# A minibinder against the helical face and adjoining strands of RelE

The target is the addiction module toxin RelE from Lactobacillus: MYEVFPEDTFIRDADHWSKVIPELWDEIDAVVAVMMETGNVPEEYNPHLLDNSNLNYAGYLEFHLLDGKVDLLVIYTKNSKKYTFRLVRLGSHQELIHNELK

The starting design is a 91-residue minibinder: MKIEGVDARIVRKGGRRAELRVSVTLDDGSVRRFRDPFRIRSRGLSLSFRLQVFLFRSLDRLARKEPEIVSEEEIERLVEEYVEEARARRQ

Structure prediction before any mutation:
């Protein structure tokens, strides 16, 4: 029902991290399948709104990968009117949320 | 030389083995082909999403190797057009 669109930045981020986390794309595929079917990110990925206007991506959503074993999160948006998700970035909380983006 | 069309598909190879395939047709009739073997998992696999990712990667490789055919700026547009066309066919 929902479509999931990975932005170029997300794909490049995921390719970078997949070099050191070989199961990464498998986990991404799994969560995306549920997002497409249900329109939600499963609770085990701890999805939530980024609402701190002093930090990057205020107003975007995030969820966490790998059960928190690695500081790795996905920044995304949801459009309930169009039944779409956009995956924007993948990386550590420090590099995406706190540091200046390039 | 310009891209006239793109085709992305999955070809089953037996058991859980499959192959992602992208063909890029140019306006002179020539074709650039990309293939990536993978294993289908029994659960949680989004084939349409995986095709989108591979289409992006294929166009990115093409832009790096033959930048006269496609630029990096065009890649996202071409992927989104493919997805919109694929979504329309499912409707």
């Amino acid at each position: 029902m929902y479509e999931v669109f990975p932005e170029d930045t997300f794909i490049r981020d995921a390719d970078h991290w997949s070099k050191v986390i070989p199961e990464l794309w498998d986990e991404i595929d799994a969560v995306v399948a549920v997002m497409m079917e249900t329109g939600n990110v499963p609770e085990e990925y701890n999805p939530h709104l980024l609402d701190n206007s002093n930090l990057n991506y205020a107003g975007y959503l995030e969820f966490h990968l790998l059960d928190g074993k690695v500081d790795l999160l996905v920044i995304y948006t949801k459009n309930s009117k169009k039944y779409t998700f956009r995956l924007v970035r993948l990386g550590s909380h420090q590099e995406l949320i706190h540091n200046e983006l390039k | 030389m310009k891209i006239e069309g793109v085709d992305a598909r999955i070809v089953r190879k037996g058991g859980r083995r499959a192959e992602l395939r992208v063909s890029v047709t140019l306006d002179d009739g020539s074709v650039r082909r990309f293939r990536d073997p993978f294993r289908i998992r029994s659960r949680g696999l989004s084939l349409s999403f995986r095709l989108q990712v591979f289409l992006f990667r294929s166009l990115d490789r093409l832009a790096r190797k033959e930048p006269e055919i496609v630029s990096e700026e065009e890649i996202e547009r071409l992927v989104e057009e493919y997805v919109e066309e694929a979504r329309a066919r499912r409707q």

The site combines a helical face of the target, including D8, I11, R12, D15, W25, D29 and A33, with strand residues E3 to P6 and L87. The binder lays helix 1 across this surface, while helix 2 reaches the strands. All structures and binding effects described here come from computation rather than experiment. Every swap is in the binder, and each design is compared with the parent sequence, meaning the best so far.

## The centre of the site

When F49Y+F56I+E76N+V83K is introduced, the predicted complex is weaker. In the parent, F49 sits among the target's V4, P6, W25, I28, V32 and L87, F56 lies against D8, I11 and R12, and V83 touches F5. E76 pairs with target R86 but also lies near acidic D8. The new pose is uncertain, though a hydroxyl or a charge plausibly suits these nonpolar contacts poorly.

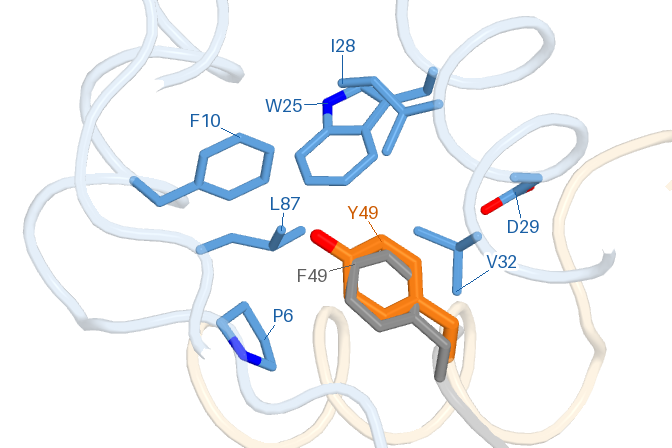
F49Y is laid onto the earlier pose near target P6, W25, I28 and V32, with the old side chain gray, the new one orange and target residues blue. The close-ups each come from a single predicted structure, whose polar contacts are dashed; the description keeps to bonds found in a majority of the models.

For F49L+F56H+E76Q+R87K, predicted binding moves downward. Binder R87 only grazes the target's strands, whereas the swaps at 49 and 56 shrink well-packed side chains. Lost packing is a likely cost, but no reliable pose confirms it.

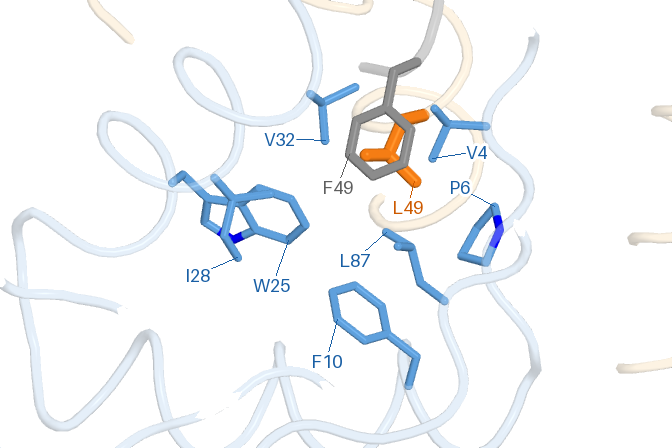
F49L is shown with target V4, P6, W25, I28 and L87.

Under F49Y+Q52M+E72Q+R90Y, interaction with the target is expected to be disfavoured. Binder Q52 brushes the target's E3 to P6, and E72 has no steady partner. The design cannot be placed confidently, but it again adds a hydroxyl at 49 and removes the charge with which R90 pairs with target E3.

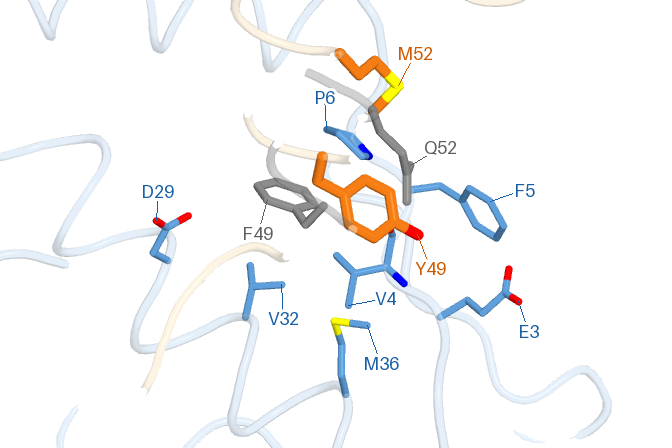
F49Y+Q52M is shown with target V4, F5, P6 and V32.

The L45Q+E76I design may well bind as tightly as the parent sequence, according to the prediction. L45, early in helix 1, rests on target D29, and isoleucine at 76 removes both an attraction to R86 and a repulsion from D8. These could cancel, although the pose is too uncertain to tell.

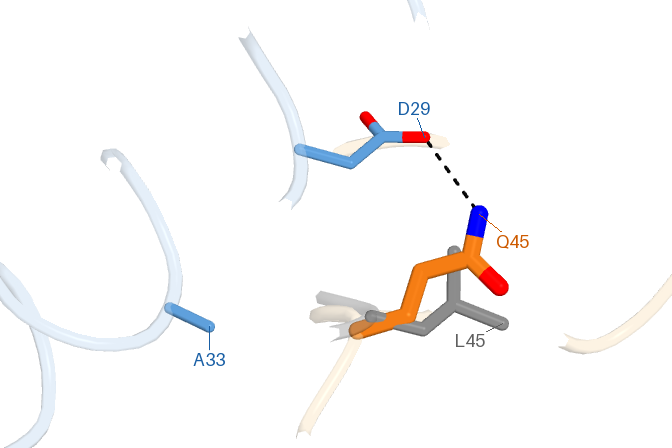
L45Q is shown with target D29 and A33.

With F49M+F56M, the modelled complex is weaker, and again lacks a dependable pose. Methionine is hydrophobic but flexible, so greasiness alone seems insufficient: at least one of these positions may need a broad, rigid ring.

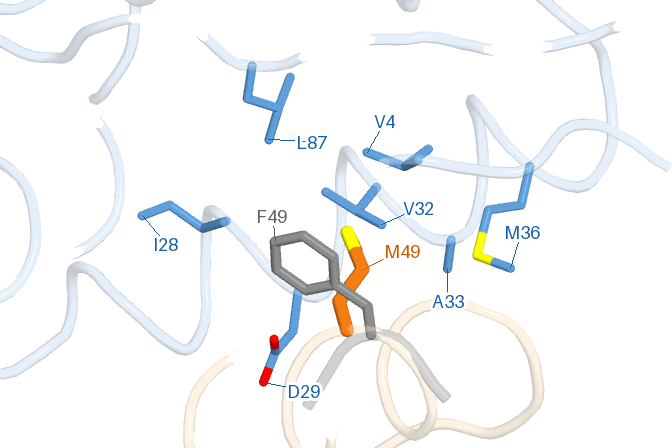
F49M is laid onto the earlier pose near target V4, I28, V32 and L87.

Predicted binding shows no clear movement with L45I+E84D. I45 only skims target D29 and A33, binder R41 stops packing on D26, and position 84 has no steady contact in either form. The parent's packing at 45 thus appears to contribute little, and the starting sequence is kept.

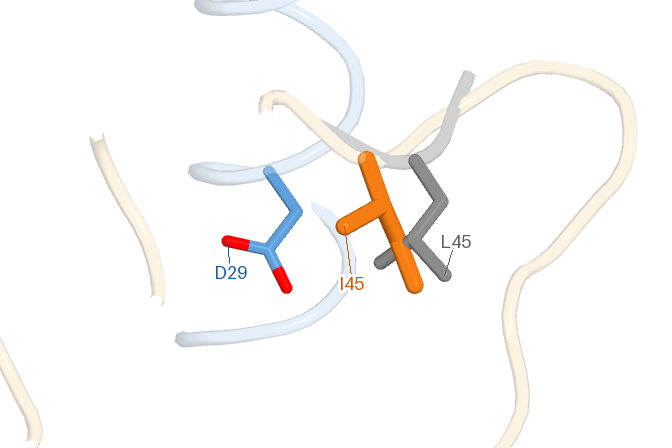
L45I is shown beside target D29.

## The flanks of helix 1

Under S42V+Q52H, the interaction is predicted to be favoured. In the loop before helix 1, V42 packs on target A33 where serine had no steady contact, and H52 settles against P6, which glutamine only brushed. Binder R87 gains a salt bridge to E3, while R41 loses its packing on D26. Both swaps plausibly cover small nonpolar patches, though neither is tested separately. This design becomes the parent sequence.

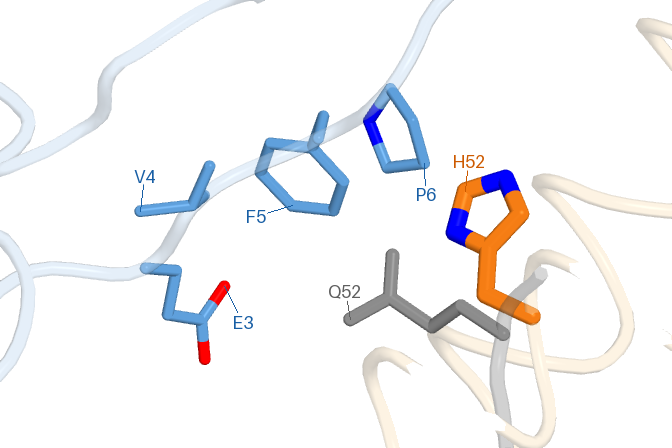
Q52H is shown with target E3, V4, F5 and P6.

D60Y+R64F is likely, by computation, to bind less tightly than the parent sequence. It removes R64 from beside the target's like-charged R12, but also removes D60's salt bridge to that arginine. The lost pairing may outweigh the relief, although no trustworthy pose is available.

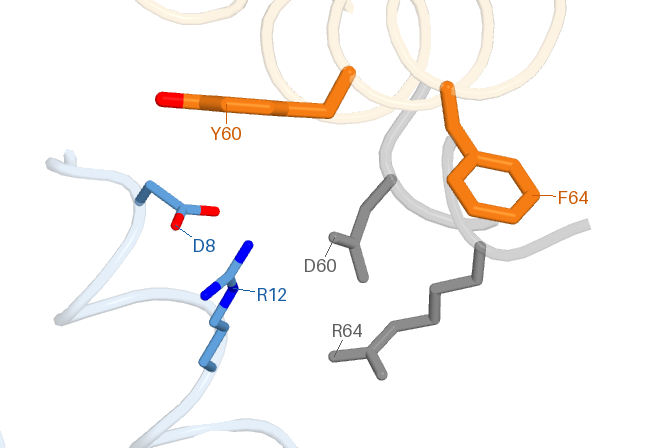
D60Y+R64F is shown with target D8 and R12.

When F49L+R57E is introduced, the predicted complex is far weaker. The pose is unresolved, but leucine offers less surface to the hydrophobic pocket, and glutamate would face target D15 with a like charge where R57 forms a salt bridge. Either change could be costly.

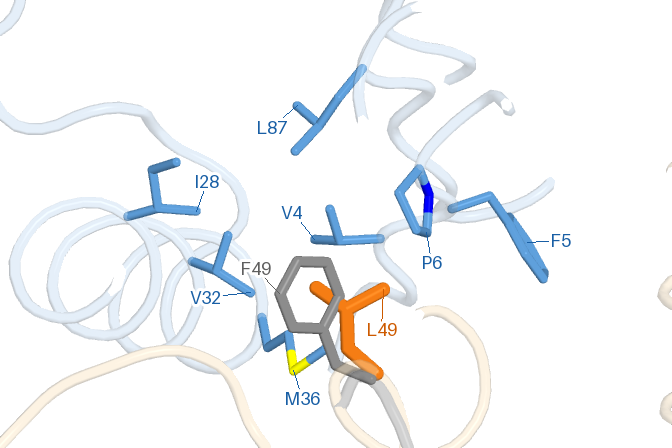
F49L is laid onto the earlier pose near target V4, P6, I28, V32 and L87.

For F56E+D60Y, computed binding falls steeply, without a confident placement. The D60 salt bridge to R12 is again removed, and an acid replaces the ring covering target I11 and D8. Glutamate probably suits neither that hydrophobic neighbour nor the acidic one.

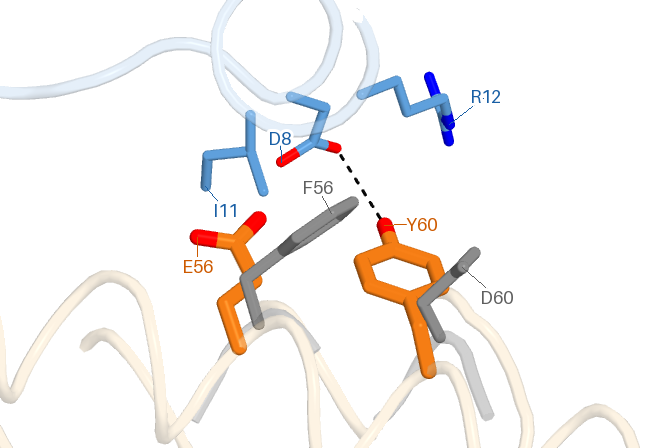
F56E+D60Y is shown with target D8, I11 and R12.

Under S46I, the modelled interaction is strongly favoured. Serine touches target M36 in the parent, whereas isoleucine packs on D29 and V32, beside the pocket holding F49. Nearby, binder V42 gains contact with D29, L45 with A33, and R43 pairs with E37, although R87 loses its contacts with E3 and F5. This lone swap earns the credit, probably by extending the hydrophobic core of the interface, and it is carried forward.

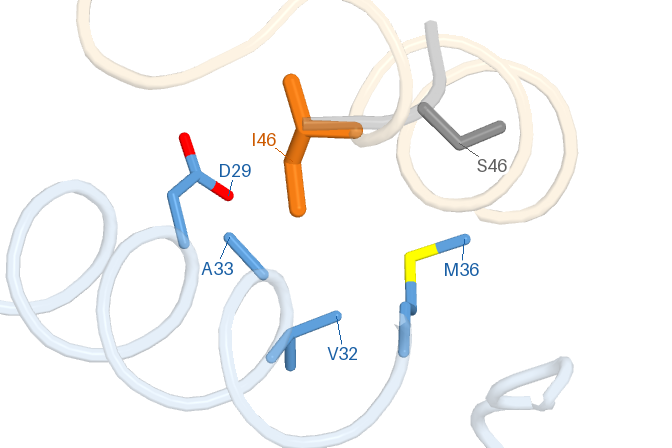
S46I is shown with target D29, V32, A33 and M36.

## The rim of the interface and helix 2

Taken alone, S71T is expected to bind about as tightly as the parent sequence. Neither serine nor threonine at this loop position steadily touches the target. Elsewhere, binder R87 regains F5 and H52 loses a hydrogen bond to the backbone of P6. The swap is not kept.

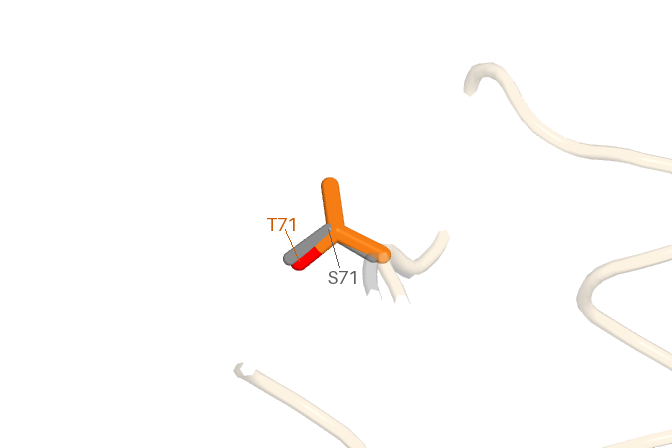
S71T is shown with no target residue close enough to draw.

With L45S+F54H, the predicted complex is much weaker. L45 now packs on target A33 and M36, while serine merely grazes M36; binder H52 and V83 also lose contact with F5. Position 54 has no steady target contact either way, so any effect there is probably indirect, perhaps through the binder's own fold.

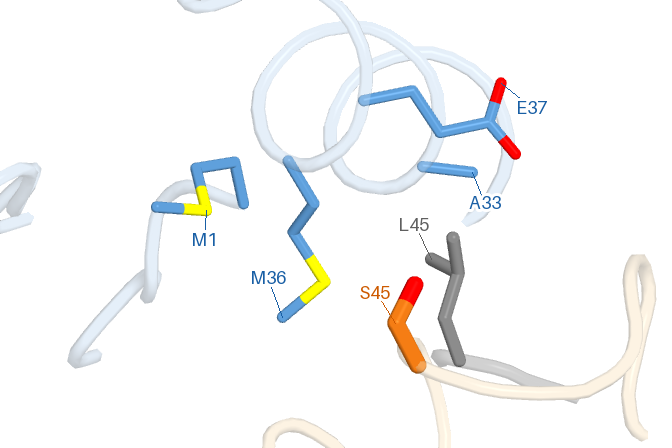
L45S is shown with target M1, A33, M36 and E37.

For V6A+L45S+S48D+A63K, predicted binding moves upward. The swapped residues explain little: A6 and D48 have no steady target contact, S45 skims M1 and M36, and K63 approaches the like charge of R12. Elsewhere, binder F49 gains packing on M36, V53 on P6 and R57 on I11, while V42 loses D29 and A30, suggesting that helix 1 seats differently. Since L45S is tolerated here, F54H becomes the likelier cause of the preceding loss. The whole set enters the parent sequence.

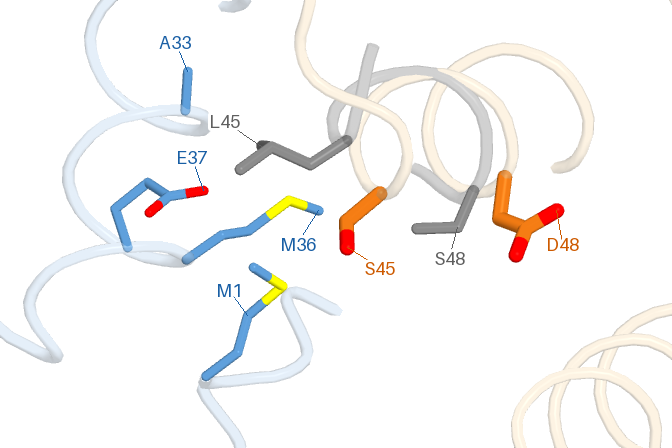
L45S+S48D is shown with target M1, A33, M36 and E37.

Under E76K+Y82W, the interaction is computed to be favoured. On helix 2, E76 sits near the like charge of target D8, and lysine turns that repulsion into a salt bridge. Position 82 makes no steady target contact, and binder H52 and R57 lose packing on F5 and I11 respectively. The charge reversal is the more evident explanation, though it is not isolated. Both swaps are retained.

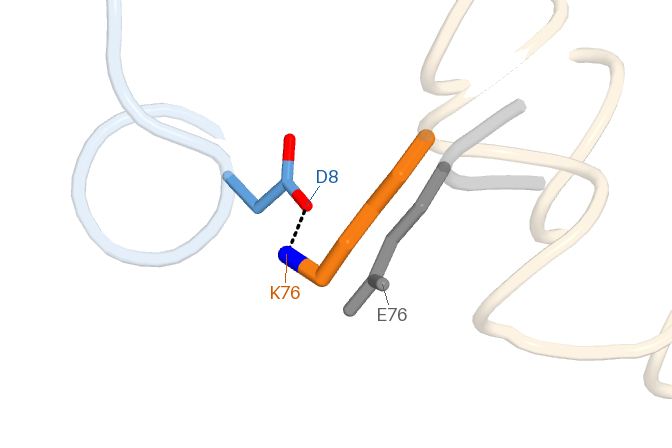
E76K is shown beside target D8.

R41F+F56L+D60E+R90H is predicted to bind far less tightly than the parent sequence. F41 and H90 give up the arginines' salt bridges to target D26 and E3, and L56 keeps D8 and I11 but no longer reaches R12. E60 still pairs with R12, yet brings its charge close to D8, which loses its bridge to binder K76. The cost is probably shared among these changes.

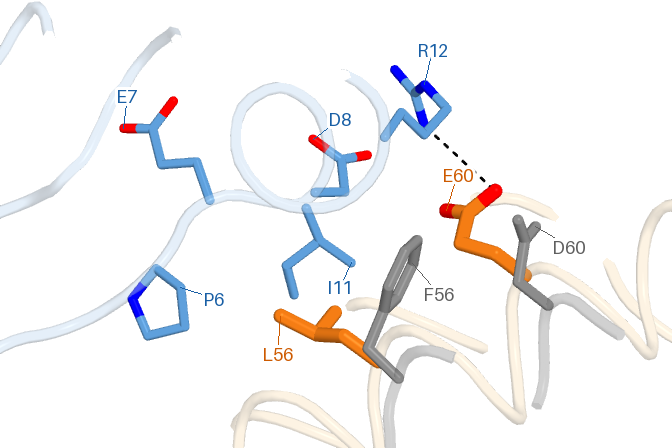
F56L+D60E is shown with target D8, I11 and R12.

## What the target asks of a binder

The best design carries V6A+S42V+L45S+S46I+S48D+Q52H+A63K+E76K+Y82W. Its interface is confidently modelled, and its predicted binding is far better than that of the starting design: MKIEGADARIVRKGGRRAELRVSVTLDDGSVRRFRDPFRIRVRGSILDFRLHVFLFRSLDRLKRKEPEIVSEEEIKRLVEEWVEEARARRQ

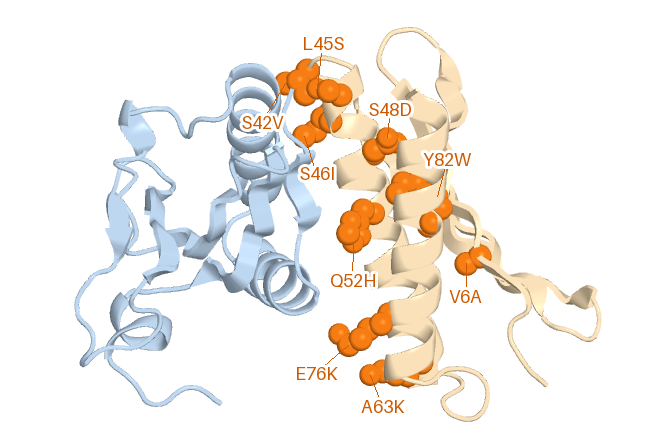
The final complex is shown with the target pale blue, the binder pale orange and the side chains that differ from the start as orange spheres.

The predictions favour a continuous hydrophobic surface along helix 1. Binder F49 fills the pocket around target V4, P6, W25, I28 and V32, V53 continues the packing, and F56 covers I11 and its neighbours. Every design replacing either phenylalanine fares worse, although always alongside other swaps. The clearest single gain is isoleucine at 46, against V32 and D29. V42 on A33 and H52 on P6 appear useful at the margins, V83 covers F5, and position 45 accepts varied side chains.

Around this core, the predictions favour complementary charges. Basic binder residues at 41, 50, 57 and 76 meet target D26, D29, D15 and D8 respectively, R87 and R90 meet E3, and acidic D60 and E72 meet R12. The changes to avoid appear to be shrinking the two central rings or making them polar, stripping these salt bridges, and bringing further acid close to D8 or D15.